Biochemist: The target is a CheW-like domain-containing protein from Oceanospirillales: MTQSMIYLRFEIAGQVYALASDAIVEVIPCIPVNGMAHTSPAVAGTLNYRGGLIPVIDLAMLFNEQPSARYTSTRTVVVNYREVDGETLHLALIAEQATETMKLDDEAFNPQVINNGHIPYSGAATLETGQLLYRLEVHDILPPDLQGQLYPQHHLDEESVNHVD

The starting design is a 63-residue minibinder: SKEERLIREYYEEYGFTLLPEDIEWLKEYFRELKENGLAYVGEDGKLKVKANAYLNAELREAR

Where do they meet?

Structural biologist: The binder's first two helices gather around the target loop from Pro29 to Pro32, with helix 2 also reaching Thr72. Helix 3 lies against target strand residues including Leu8, Val27 and Thr101. All the structures and binding effects here are computed, not measured.

Biochemist: Does the V49S candidate bind less or more avidly than the starting design?

Structural biologist: About equally avidly, by prediction. The binder's loop residue Val49 rests against target Pro29, whereas serine finds no lasting partner. The binder shifts, and its Arg63 gains a hydrogen bond to the backbone of target Ile24, which may compensate. The starting design remains the incumbent, our best so far.

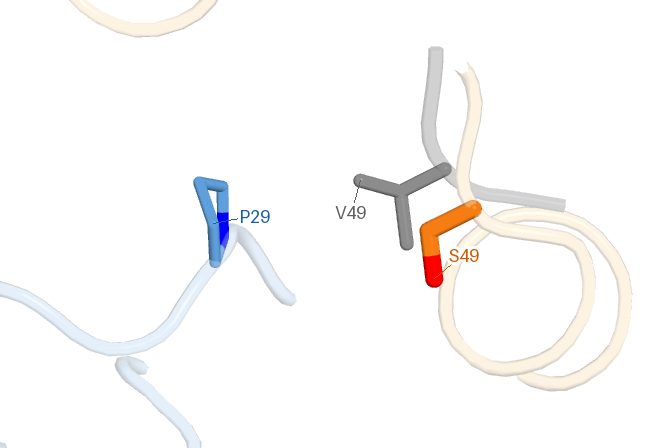
V49S beside target Pro29, with the old side chain gray, the new one orange and the target blue. The close-ups each come from a single predicted structure, whose polar contacts are dashed; the description keeps to bonds found in a majority of the models.

Biochemist: Is Y29I an improvement over the incumbent?

Structural biologist: No, it's a predicted step backward. The binder's Tyr29, in helix 2, nestles against target Pro29, Cys30, Tyr71 and Thr72 and hydrogen-bonds to the backbones of Cys30 and Thr74. Isoleucine has neither ring nor hydroxyl, and no reliable bound arrangement emerges.

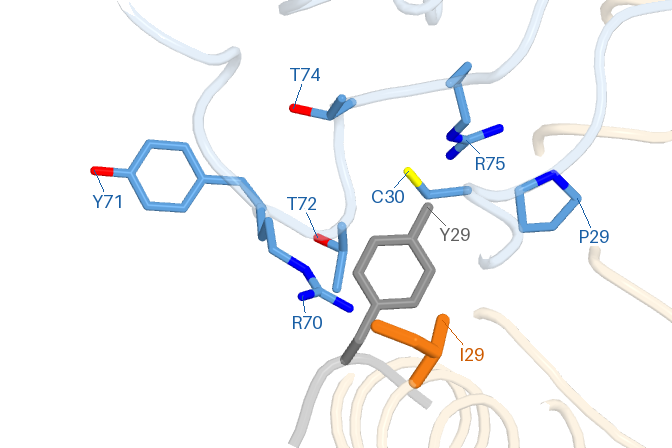
Y29I with target Pro29, Cys30, Tyr71, Thr72 and Thr74.

Biochemist: Does L19S leave binding intact?

Structural biologist: Yes, essentially untouched in the model. The binder's loop residue Leu19 only grazes target Asn34, so serine probably gives up little by losing that contact. The pose adjusts, bringing binder Trp25 against target Ile31, but the swap isn't kept.

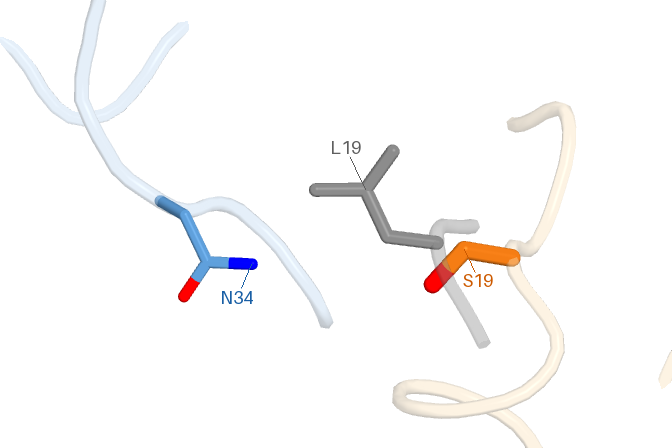
L19S near target Asn34.

Biochemist: Tell me if Y29L compromises binding.

Structural biologist: Yes, predicted binding is compromised, and the binder can't be placed with confidence. Leucine is hydrophobic, so greasiness alone seems unable to replace tyrosine's fit between target Cys30 and Thr72.

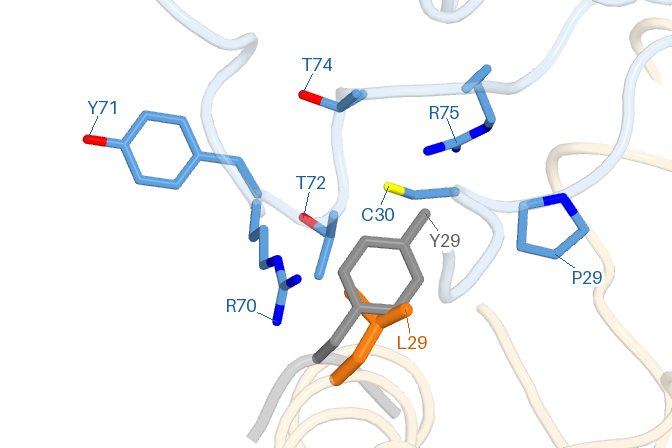
Y29L amid target Pro29, Cys30, Tyr71 and Thr72.

Biochemist: How does binding shift, if at all, with D22F?

Structural biologist: It's computed to shift downward. Asp22, in binder helix 2, leans on target Pro32, and phenylalanine reaches Val33 as well. The binder moves and gains contacts elsewhere, but its Tyr11 and Phe16 both leave target Pro32. The bulky ring may crowd that loop, though the contacts alone don't settle the cause.

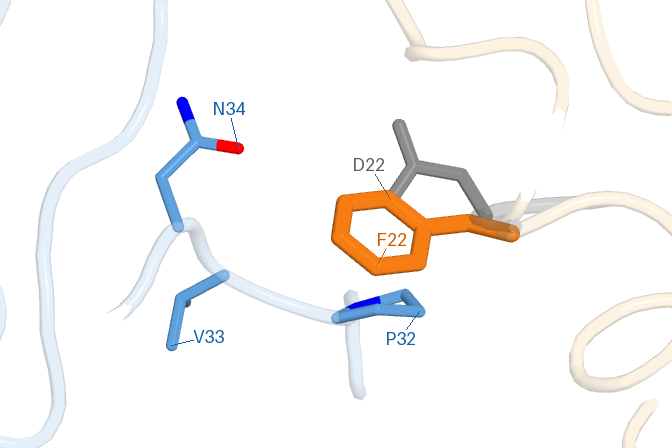
D22F by target Pro32, Val33 and Asn34, with the old binder laid onto the new pose.

Biochemist: Does Y29D bind less or more avidly than the incumbent?

Structural biologist: Less avidly, the prediction says, with no trustworthy pose. Aspartate is short and charged. It probably can't cover the target surface around Pro29 and Thr72 as tyrosine does, and burying a charge is costly.

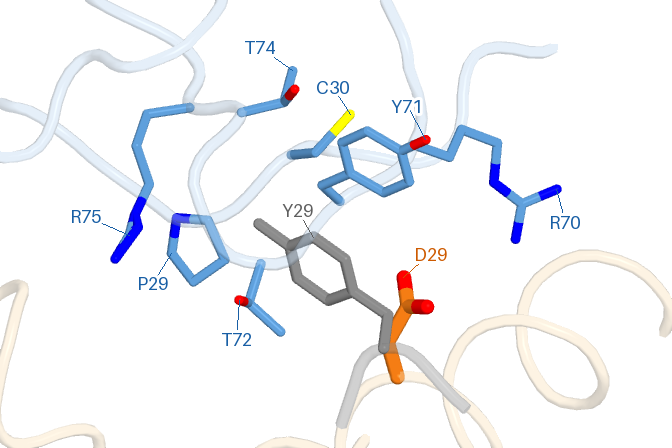
Y29D with target Pro29, Cys30, Thr72 and their neighbours.

Biochemist: Is the L26K candidate an improvement?

Structural biologist: No, it's modelled as a step backward. Leu26, in binder helix 2, just brushes target Pro32. Lysine lies against that proline and hydrogen-bonds to the backbone of target Cys30 as the pose shifts. Those gains don't explain the decline; stripping water from lysine's charge may cost more than they repay.

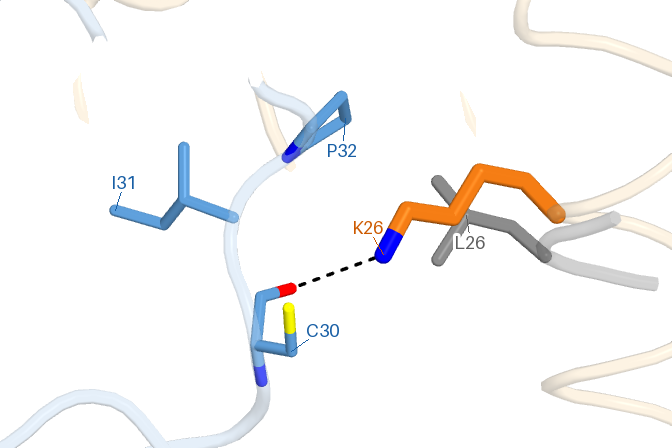
L26K beside target Cys30, Ile31 and Pro32.

Biochemist: Does Y29H leave binding intact?

Structural biologist: Yes, predicted binding is essentially unchanged, so the incumbent stays. Of tyrosine's target partners, histidine keeps only Thr72. The binder resettles, and its gains include a salt bridge from its Asp22 to target Arg70 and packing of its Tyr54 on target Val27. A flat aromatic ring may preserve enough of the fit for these to make up the rest.

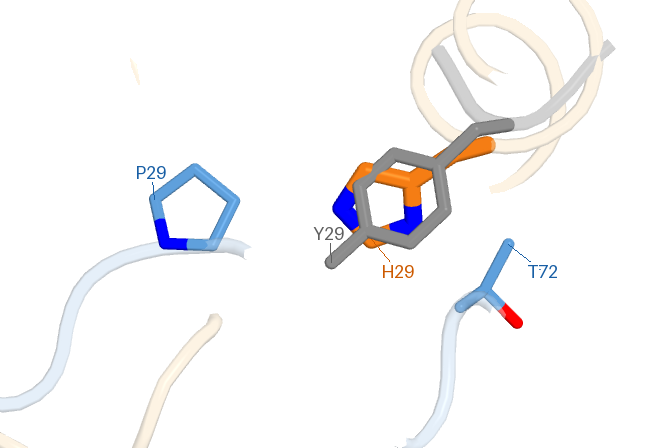
Y29H near target Pro29 and Thr72, with the old binder overlaid on the new pose.

Biochemist: Tell me whether Y29Q compromises binding.

Structural biologist: Yes, it's expected to. Tyrosine's packing and hydrogen bonds give way to an uncertain pose. Glutamine can hydrogen-bond much as histidine can, which suggests that polarity without a ring is insufficient here.

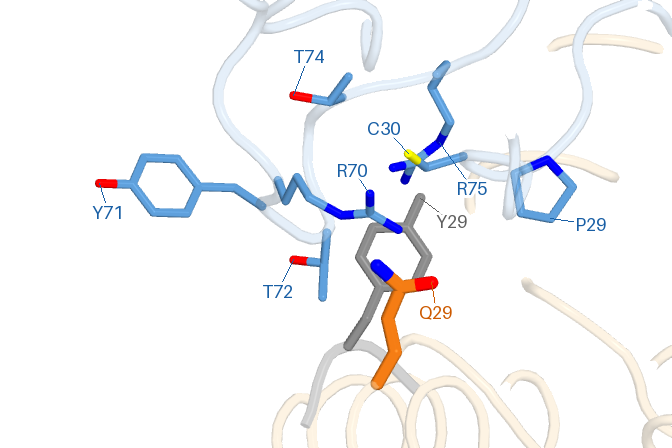
Y29Q among target Pro29, Cys30, Thr72 and Thr74.

Biochemist: Which way, if any, does binding shift with Y29M?

Structural biologist: Downward, in the prediction. The binder shifts, and methionine only skims target Pro29, Cys30 and Thr72, without tyrosine's hydrogen bonds. A flexible chain seems a poor substitute for a rigid, flat face.

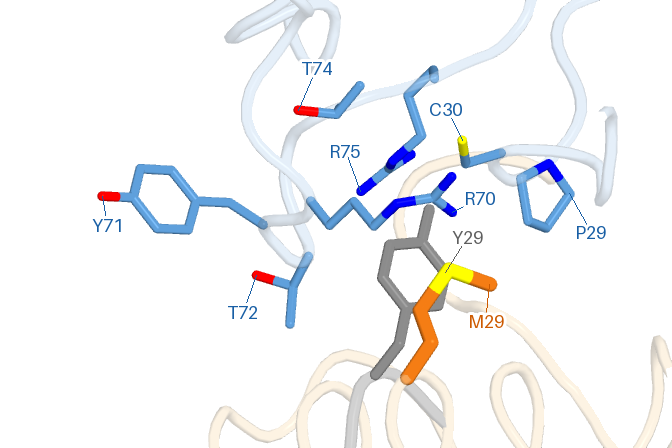
Y29M with target Pro29, Cys30, Tyr71 and Thr72.

Biochemist: Does the Y11A candidate bind less or more avidly?

Structural biologist: Less avidly, as modelled. Tyr11, in binder helix 1, hydrogen-bonds to the backbone of target Cys30 and presses against Ile31 and Pro32. Alanine yields no convincing pose, probably because a methyl group can do neither job.

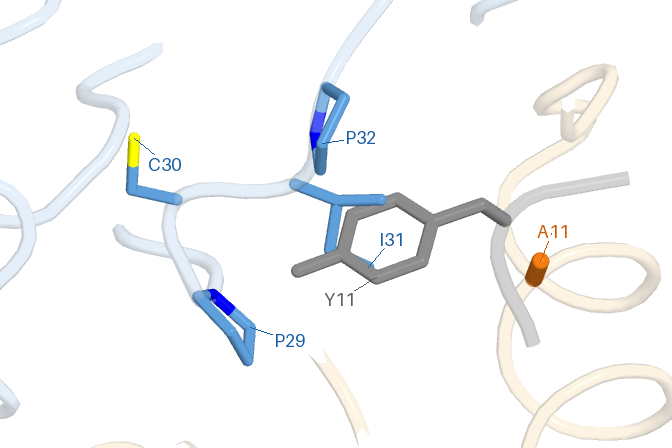
Y11A along the target loop from Pro29 to Pro32.

Biochemist: Is F30L an improvement on the incumbent?

Structural biologist: No, predicted binding takes a step back. Phe30, in binder helix 2, sits against target Pro29, and with leucine the binder's placement becomes uncertain. Aromatic faces pair well with proline rings, which may be what leucine misses.

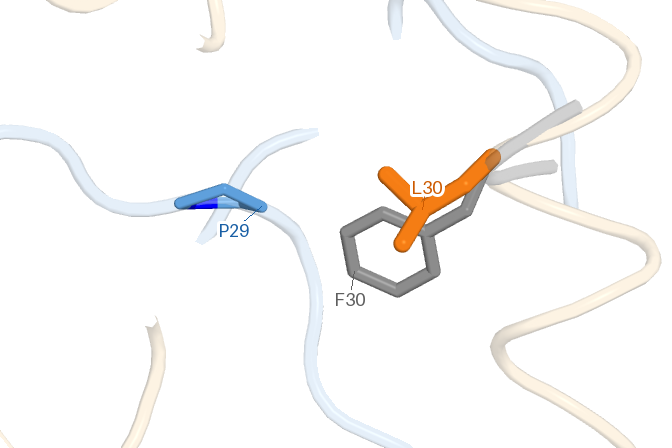
F30L next to target Pro29.

Biochemist: Does K50P leave binding intact?

Structural biologist: Yes, and it's predicted to improve it, so this candidate becomes the incumbent. Neither lysine nor proline keeps steady contact with the target. Position 50 begins binder helix 3, where proline's restricted backbone often fits well, so the effect may come through the binder's shape. In the shifted pose, binder Tyr11 meets target Ile28, binder Tyr14 meets target Glu26, and binder Gly15 forms a backbone-to-backbone hydrogen bond with target Arg50. Meanwhile, binder Tyr11 and Phe16 leave target Pro32. Several of these changes also accompany D22F, so they can't by themselves explain the gain.

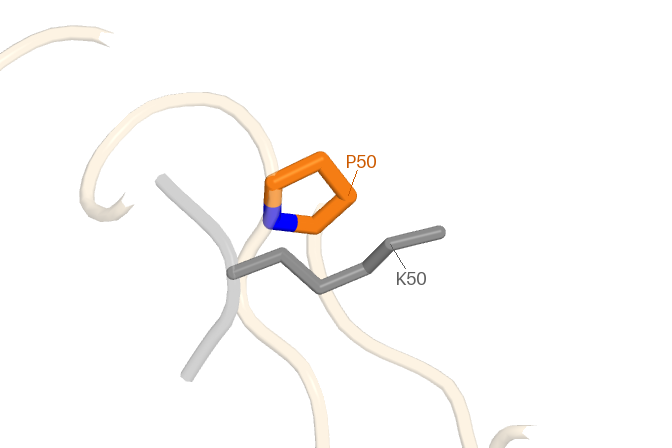
K50P, with no target residue close enough to be drawn.

Biochemist: Tell me if adding F16L compromises binding.

Structural biologist: No, computed binding is intact, though no better, so phenylalanine stays. In the incumbent, the binder's loop residue Phe16 occupies a hydrophobic patch of target Ile28, Ile31, Leu47, Tyr49 and Val78. Leucine reaches all but Val78, and binder Tyr29 regains its hydrogen bond to the backbone of target Cys30. This patch seems to need hydrophobic bulk more than a ring.

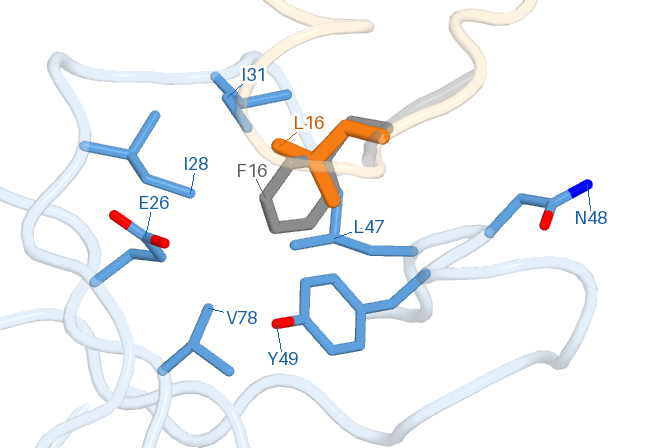
F16L with target Ile28, Ile31, Leu47, Tyr49 and Val78.

Biochemist: How does binding shift, if at all, with D22Q?

Structural biologist: It shifts upward in the prediction, and the swap joins K50P in the incumbent. Like aspartate, glutamine rests on target Pro32, but it also hydrogen-bonds to that residue's backbone. Proline's backbone offers only a carbonyl acceptor, and glutamine's amide can donate to it where charged aspartate cannot. That plausibly outweighs binder Tyr29 losing touch with target Pro29.

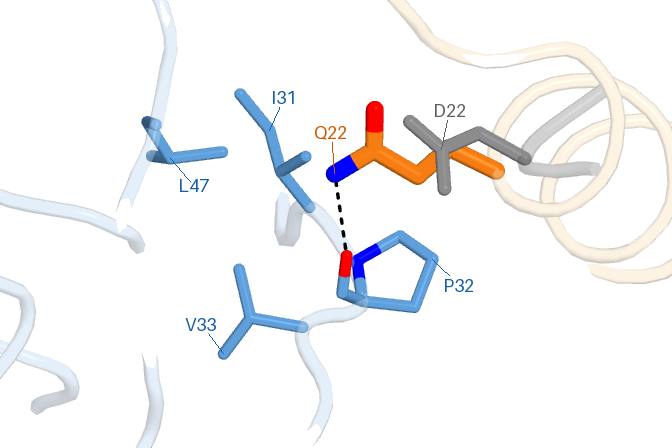
D22Q beside target Ile31, Pro32, Val33 and Leu47.

Biochemist: Does R63Y bind less or more avidly than this incumbent?

Structural biologist: About equally avidly, by computation, so it isn't kept. The binder's terminal Arg63 lies against target Ser21 and Asp22. Tyrosine makes no persistent contact, and binder Asn56 loses its packing on target Glu26. These contacts apparently contribute little.

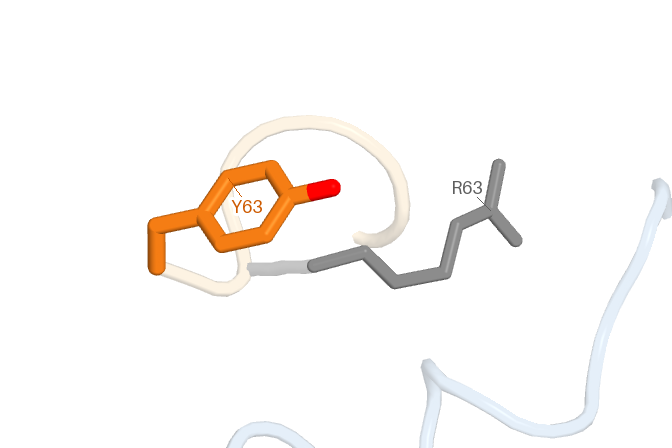
R63Y, with the old binder laid onto the new pose and no target residue near enough to be drawn.

Biochemist: Which design is best overall?

Structural biologist: The one carrying K50P and D22Q, which has a confidently modelled interface and is predicted to bind far better than the start: SKEERLIREYYEEYGFTLLPEQIEWLKEYFRELKENGLAYVGEDGKLKVPANAYLNAELREAR

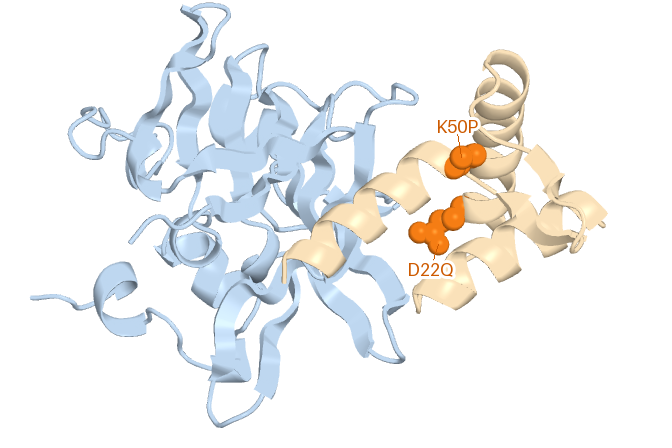
The final complex, with the target pale blue, the binder pale orange and the side chains changed by K50P and D22Q as orange spheres.

Biochemist: So what does this target want from a binder?

Structural biologist: The predictions favor aromatic side chains around the target's Pro29 to Pro32 loop, namely binder Tyr11, Tyr29 and Phe30. Histidine is the only replacement tried at binder position 29 that holds level. They also favor a sizeable hydrophobic residue at binder position 16, either phenylalanine or leucine, a neutral hydrogen-bond donor such as glutamine at 22, and proline at 50 to begin helix 3.

Along that helix, binder Asn52 and Asn56 hydrogen-bond to the backbone of target Val27, while binder Leu55 and Leu59 cover the surface around target Leu8, although no swap tests them. Binder positions 19, 49 and 63 tolerate the changes tried.

The predictions argue against removing the rings at binder positions 11, 29 and 30, and against phenylalanine at 22 or lysine at 26, even though both add contacts.